Minibinder design against an alphaproteobacterial gamma-butyrobetaine hydroxylase-like domain

The target is a gamma-butyrobetaine hydroxylase-like N-terminal domain-containing protein from Alphaproteobacteria.

Target sequence: MDGNNRYEPWPQEIRVCEEGTILSLSFDNGEKLSISAELLRVESPSAEVQGHGPNEKTILSGKQGIMILAVEQVGNYAVKIRFDDAHDTGIYSWKYLYSLGKKKEEIWDKYLEQLSKKGLSRSKTP

Starting minibinder: SERAKREREAFLKESREAVAAKGYRQALIQVNGNHPYLLIPKKGTDLYESATFPKDIALDELKAVHLRLFEGVARKYEAALAAQ

Structure prediction before any mutation:
Amino acid sequence: MDGNNRYEPWPQEIRVCEEGTILSLSFDNGEKLSISAELLRVESPSAEVQGHGPNEKTILSGKQGIMILAVEQVGNYAVKIRFDDAHDTGIYSWKYLYSLGKKKEEIWDKYLEQLSKKGLSRSKTP
Amino acid sequence: SERAKREREAFLKESREAVAAKGYRQALIQVNGNHPYLLIPKKGTDLYESATFPKDIALDELKAVHLRLFEGVARKYEAALAAQ
Repeated sequence: MDGNNRYEPWPQEIRVCEEGTILSLSFDNGEKLSISAELLRVESPSAEVQGHGPNEKTILSGKQGIMILAVEQVGNYAVKIRFDDAHDTGIYSWKYLYSLGKKKEEIWDKYLEQLSKKGLSRSKTP
Repeated sequence: SERAKREREAFLKESREAVAAKGYRQALIQVNGNHPYLLIPKKGTDLYESATFPKDIALDELKAVHLRLFEGVARKYEAALAAQ
């Protein structure tokens, strides 16, 4: 009973939009998703953010207004994204980008909640 | 020009559909201030070809880039099949 819903979506076009603040993705299942640069940054799959074991994820603050500077191919299943804070160690698979884009509101709300619990802010300190 | 941009975009859309019908995929990555790049993998394998190109590339040159990538990955796939 295999159908298109079991097919992993593959991007047809990836664009950096809104002066580096939005990543726009068009997938081959007909979906178009957009993900803010800030969400991509704070949810970077890099070990520097996710840690090396369970429950070691870093809750990043001060990333409001961050911009994407480069998106680079890594094999045929992922891209590396470089941000204007020099972070470039996150490798975003197509599966991760799709999942993040589909669940962005839930993930974002949880991020804001974690910031609040730690007394942290999206804003950069002057 | 805007007409040249639309012609390149139309070609890339058409070529994406053509390679999809043959069991390949196409992704285009565009970043402001950088050259775009085109990725053409063979579905179900680790095989692919990719290249950057100037955003103002002439249409004939873009067609040549696309053809080179597709033929390159198709040759890799045929070689992989022969090695089985």

All structures and binding effects described here are computed predictions, not measurements.

The first mutant is Y37S+T52E. Binder Tyr37 rests against target Gln73, while binder Thr52 has no steady partner. The predicted call is much worse, so the starting sequence remains the working design. The model cannot place the mutant reliably. Serine may be too small to cover Gln73, though the new glutamate could also be responsible.

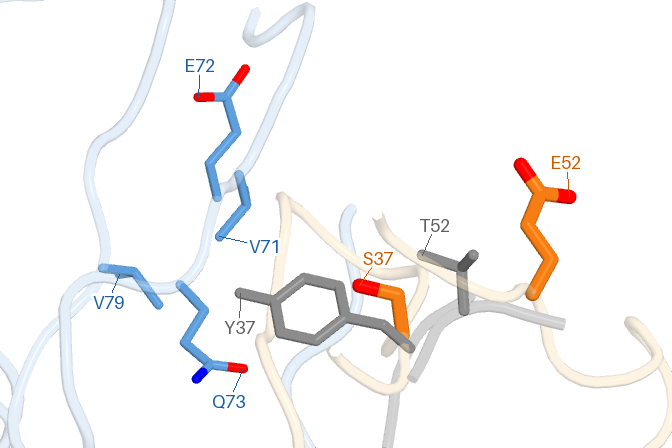
Y37S+T52E laid onto the earlier pose near target Val71, Glu72, Gln73 and Val79, with old side chains gray, new ones orange and target residues blue. In every panel, a dashed line is a polar contact in that particular model; some don't hold up in repeat predictions, and the text doesn't count them.

In R16E+R25K+S50G, binder Arg16 starts out hydrogen-bonded to target Gln12, binder Arg25 lies against target Trp10, and binder Ser50 hydrogen-bonds to target Gln73. This mutant may well bind far less tightly than the working design. No dependable binding mode emerges, and with all these contacts disturbed together, the cause is unresolved.

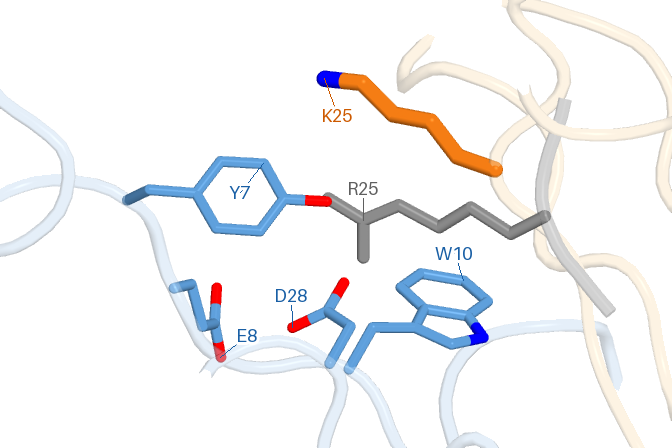
R25K laid onto the earlier pose near target Tyr7, Glu8, Trp10 and Asp28.

Q30M alters the binder's first strand, where Gln30 pairs backbones with target Ile14 and Val16 and also hydrogen-bonds to target Glu13 and Arg15. In this model, it appears to leave the binder much worse at binding. The placement becomes uncertain. Methionine is similar in length but lacks the amide, which suggests that side-chain hydrogen bonding matters here.

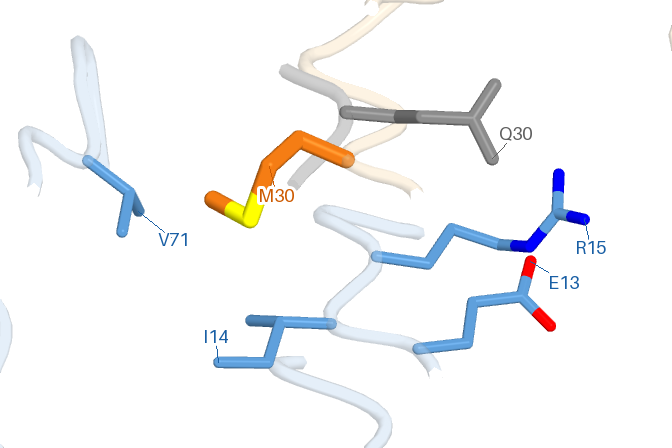
Q30M with target Glu13, Ile14, Arg15 and Val71.

Q30N+L47A+Y48N changes the same glutamine, along with binder Leu47, which grazes target Asn76, and binder Tyr48, which covers target Gly75 and Asn76. Once these substitutions are made, the predicted interaction is severely undermined. The model finds no convincing arrangement. Asparagine keeps the amide at 30 but shortens its reach, and losing the ring at 48 may also be costly.

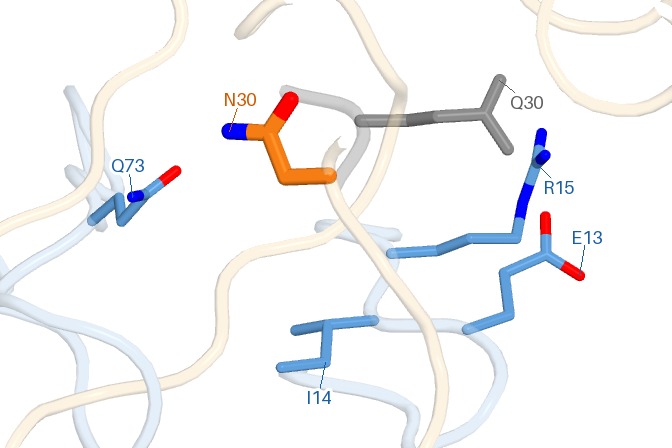
Q30N laid onto the earlier pose near target Glu13, Ile14, Arg15 and Gln73.

V19L replaces a valine in the binder's first helix that makes no lasting target contact. Owing to this substitution, the modelled complex strengthens, and the mutant becomes the working design. Leu19 also stays clear of the target, and binder Thr45 loses a backbone hydrogen bond to target Tyr77. The contacts do not explain the gain, though leucine's greater helix propensity might.

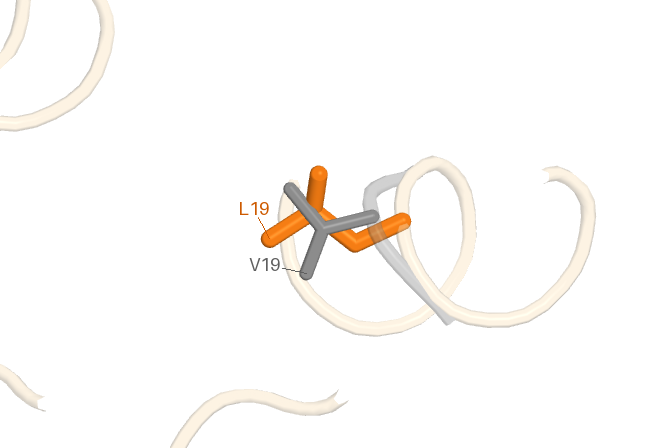
V19L, with no target residue close enough to draw.

Next is R16Q+R25Q+S50D. Binder Arg16 touches target Gln12, and binder Ser50 hydrogen-bonds to target Gln73. Binder Arg25 now lies on target Trp10, bonds to the target Asn5 backbone and forms salt bridges with target Glu8 and Asp28. The mutant is predicted to be far looser and is set aside. Its position on the target is uncertain. Glutamine cannot form those salt bridges, which is one plausible cost among several.

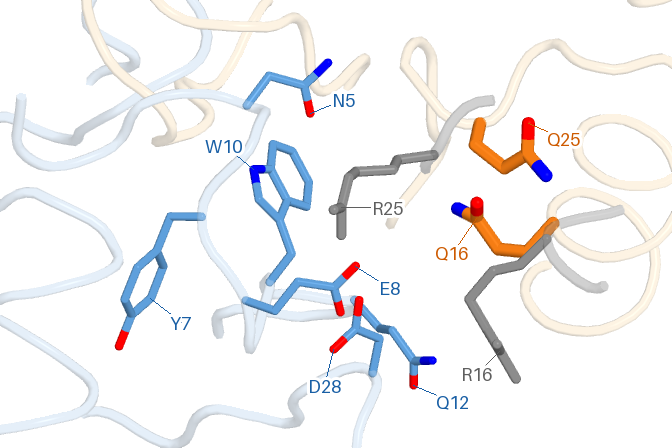
R25Q and R16Q laid onto the earlier pose near target Asn5, Tyr7, Glu8, Trp10, Gln12 and Asp28.

E14K+P36V+Y37L changes binder Glu14 and Pro36, neither in steady contact, and binder Tyr37, which now leans on target Glu72. The computed call is much better, and all three substitutions join the working design. Lys14 and Val36 remain off the interface, while Leu37 sits against target Gln73. Binder Val31 gains a backbone hydrogen bond with target Val71. Binder Gln30 gives up target Glu13 and Arg15 and trades its backbone pairing with target Val16 for a side-chain bond to that backbone. Replacing a strand proline with valine may help the sheet settle, but no substitution is tested alone.

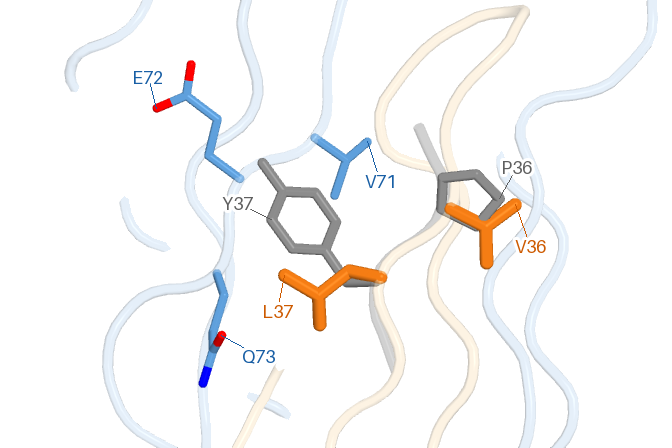
Y37L and P36V with target Val71, Glu72 and Gln73.

R25N+Y48F acts on binder Arg25, which lies on target Trp10 and pairs with target Asp28, and on binder Tyr48, over target Gly75 and Asn76. This mutant may well bind far less tightly than the working design. Asn25 still meets Trp10 and Phe48 keeps the tyrosine's contacts, but the salt bridge is gone. That loss is a likely contributor, although the missing hydroxyl may matter too.

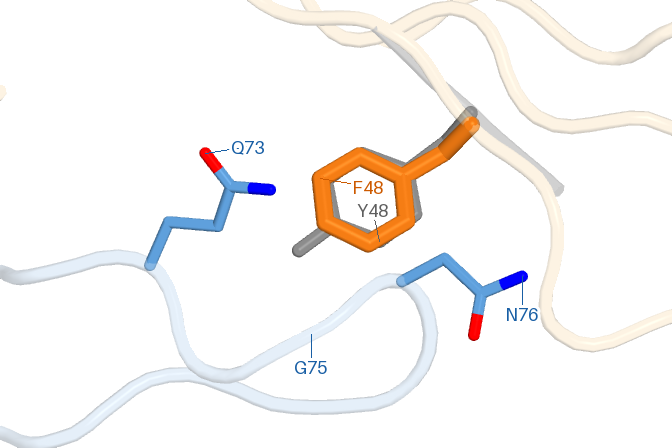
Y48F with target Gln73, Gly75 and Asn76.

R16L+S50G replaces binder Arg16, beside target Gln12, and binder Ser50, which hydrogen-bonds to target Gln73. In this model, the pair appears to leave the binder much worse at binding, and it is dropped. No trustworthy complex results. Neither new side chain can hydrogen-bond, and glycine may also loosen the binder's third strand.

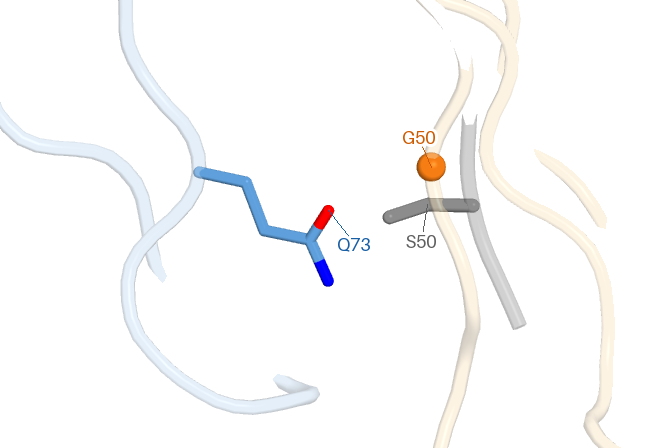
S50G with target Gln73.

R25L+Y48F returns to binder Arg25, with its contacts to target Trp10 and Asp28, and binder Tyr48, on target Gly75 and Asn76. Once both are replaced, the predicted interaction is undermined, though less severely than with R25N+Y48F. Again only the salt bridge drops out of their contacts. Since both mutants carry Phe48, the difference suggests that leucine suits the Trp10 ring better than asparagine does.

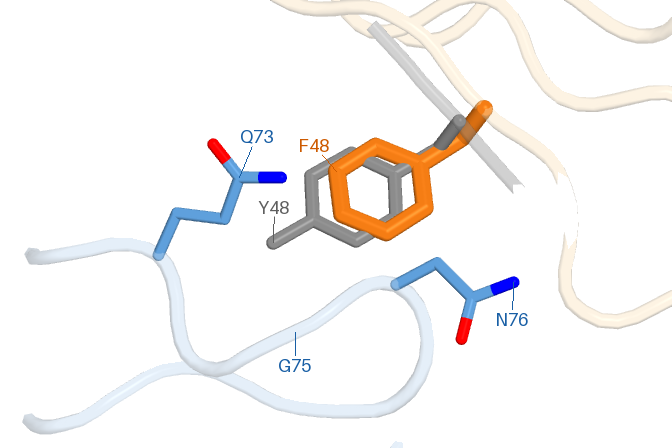
Y48F with target Gln73, Gly75 and Asn76.

In N32K+L39D, binder Asn32 initially brushes target Leu69, and binder Leu39 rests on target Asn76. Owing to these substitutions, the modelled complex weakens greatly. The binder can no longer be placed with confidence. Aspartate may be hard to accommodate in a sheltered spot near target Trp94, but the lysine's share is unknown.

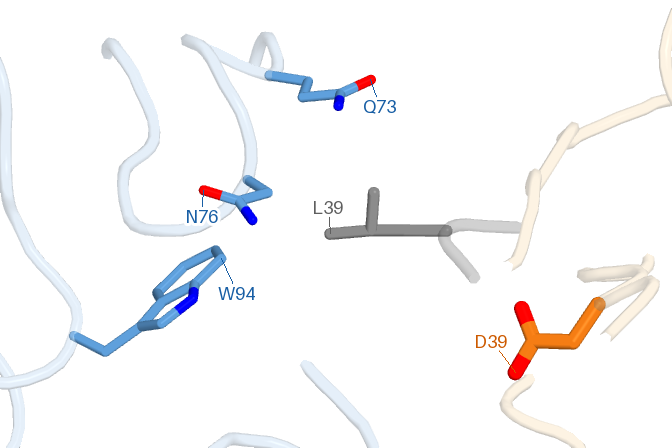
L39D laid onto the earlier pose near target Gln73, Asn76 and Trp94.

Q30W+V31R alters binder Gln30, bonded to the backbones of target Ile14 and Val16, and binder Val31, paired with target Val71. The mutant is likely looser than the working design in the prediction. Backbone pairing with Ile14 and Val71 survives, while Trp30 loses Val16, lies against target Glu13 and Arg15, and hydrogen-bonds to Glu13. That bond may explain why this mutant keeps a defined placement where Q30M does not. The decline could come from either bulky newcomer.

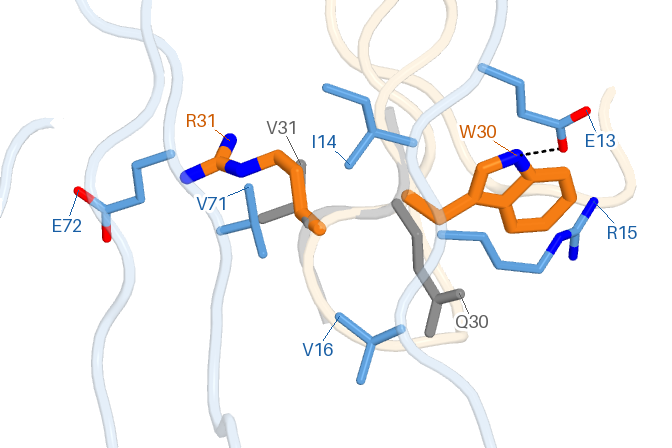
Q30W+V31R with target Glu13, Ile14, Arg15, Val16, Val71 and Glu72.

N32D+G33P changes binder Asn32, at the fringe of target Leu69, and the loop residue Gly33, which has no regular target contact. The predicted call is better, and both substitutions enter the working design. Asp32 still only skims Leu69, and Pro33 adds no contact. The interface offers no explanation, but proline may stiffen the loop after the binder's first strand.

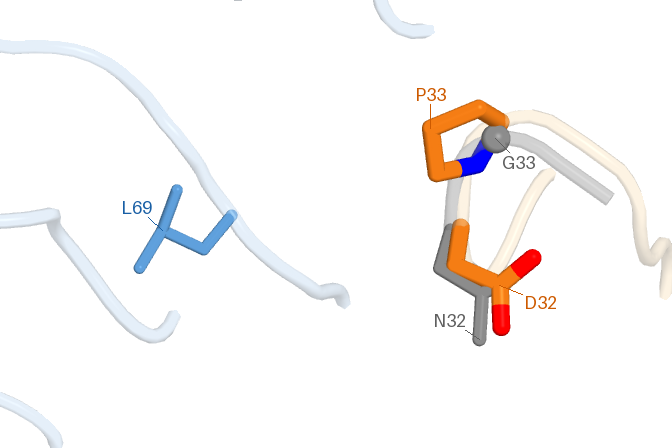
N32D+G33P with target Leu69.

I29A+L37V shortens binder Ile29, which nestles against target Ile14 and Val79, and binder Leu37, on target Gln73. This mutant may well bind far less tightly than the working design. The model settles on no reliable placement. Alanine probably leaves a gap against the target's hydrophobic side chains, and valine may fall short of Gln73.

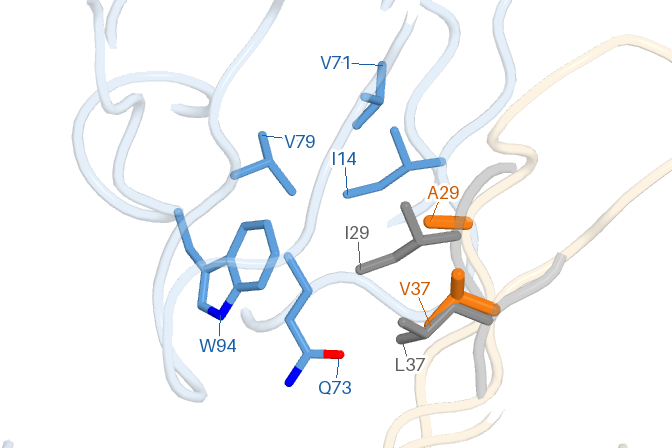
I29A+L37V with target Ile14, Val71, Gln73, Val79 and Trp94.

R16K+Y48T involves binder Arg16, on target Gln12, and binder Tyr48, on target Gly75 and Asn76. In this model, it appears to leave the binder worse at binding. Lys16 keeps its contact, but Thr48 reaches only Asn76. Elsewhere, binder Ile29 meets target Val71, and binder Thr45 and Asp46 gain backbone hydrogen bonds to target Tyr77 and Asn76, respectively. These gains may not offset the smaller side chain at 48, although the lysine could contribute.

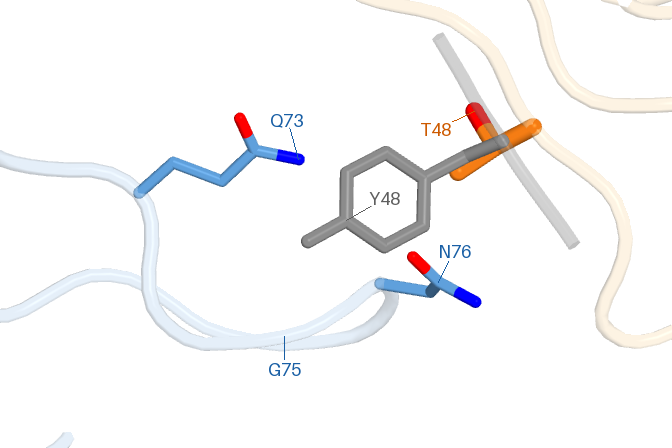
Y48T with target Gln73, Gly75 and Asn76.

F70Y adds a hydroxyl to a residue of the binder's second helix that has no steady target contact. Once it is made, the predicted interaction is essentially preserved, and the working design keeps Phe70. Tyr70 also stays off the target, so the hydroxyl presumably has little to offer.

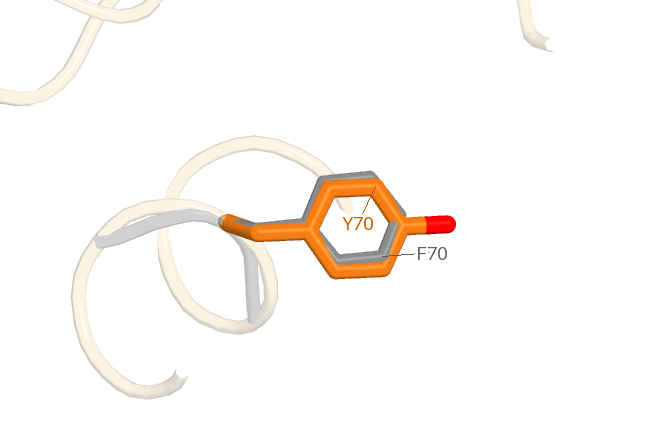
F70Y, with no target residue close enough to draw.

V65I replaces another residue of that helix with no consistent target partner. The modelled complex stays about as strong as before, and Val65 is retained. Ile65 makes no steady contact either, and the fold apparently tolerates the extra carbon.

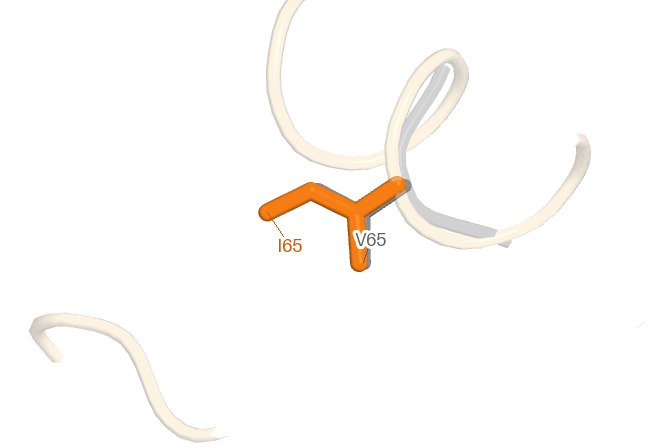
V65I, with no target residue close enough to draw.

R16N+L39F+Y48I changes binder Arg16, on target Gln12, binder Leu39, lightly touching target Gln73, Gly75, Asn76 and Trp94, and binder Tyr48, on target Gly75 and Asn76. The mutant is predicted to be far looser. Phe39 presses on Gln73 and Trp94, and binder Leu28 and Ile29 gain contacts with target Glu13 and Val71, respectively. However, Asn16 and Ile48 only graze the target. The weakened contacts at 16 and 48 may outweigh the gains, or Phe39 may crowd the site.

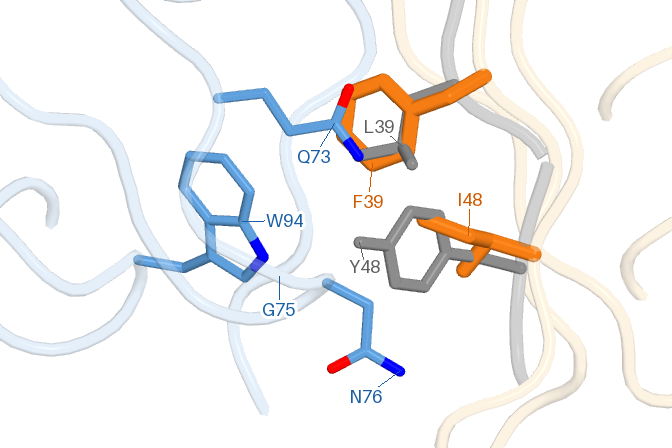
L39F and Y48I with target Gln73, Gly75, Asn76 and Trp94.

R16H substitutes only binder Arg16, against target Gln12. The predicted call is no real difference, so the working design is unchanged. His16 keeps the contact and hydrogen-bonds to Gln12, while binder Ala27 gains contact with target Pro11. Arginine itself therefore seems dispensable if its replacement still engages Gln12.

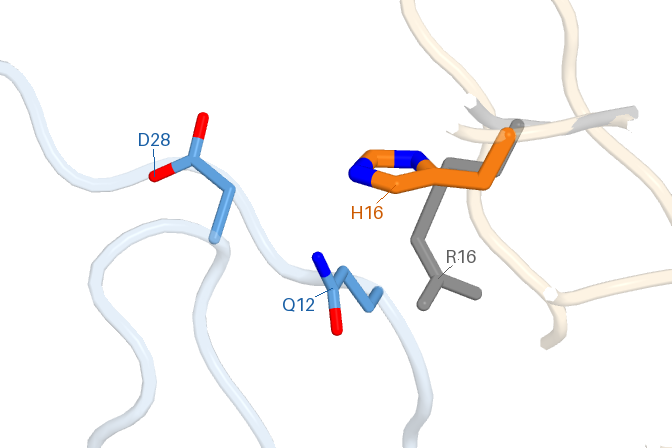
R16H with target Gln12 and Asp28.

The best design overall carries E14K+V19L+N32D+G33P+P36V+Y37L. It is predicted to bind far better than the starting sequence, with a confidently modelled interface.

Final sequence: SERAKREREAFLKKSREALAAKGYRQALIQVDPNHVLLLIPKKGTDLYESATFPKDIALDELKAVHLRLFEGVARKYEAALAAQ

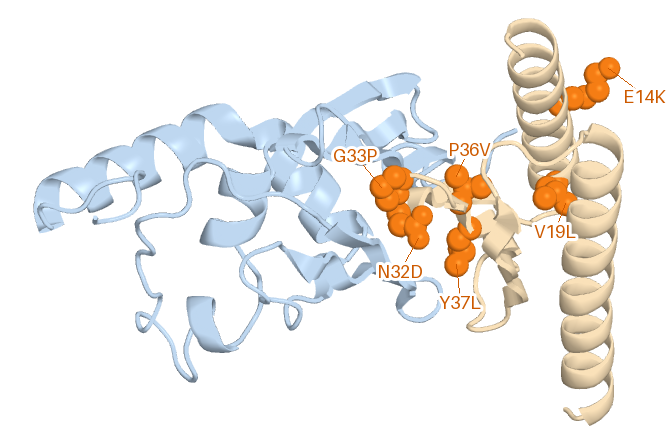
The whole final complex, with the target pale blue, the binder pale orange and side chains that differ from the start as orange spheres.

The predictions favor a binder whose residues 28 to 31 form a strand bonded to the backbones of target Gln12, Ile14, Val16 and Val71. Within it, they favor a substantial hydrophobic side chain at 29, against target Ile14 and Val79, and glutamine at 30. On one flank, binder Arg25 offers both a surface for target Trp10 and a charge for target Asp28, binder Pro41 also meets Trp10, and arginine or histidine at 16 engages target Gln12. On the other, binder Leu37 and Ser50 meet target Gln73, binder Tyr48 covers target Gly75 and Asn76, and the binder Thr45 backbone bonds to Asn76.

The predictions argue against methionine at 30. Less certainly, because these changes come in combinations, they also disfavor neutral residues at 25, small ones at 29 or 37, aspartate at 39, and replacing Tyr48 or Ser50. The predicted gains come mostly with changes beside or behind the interface, so the model appears to favor keeping the main contacts while refining the fold that presents them.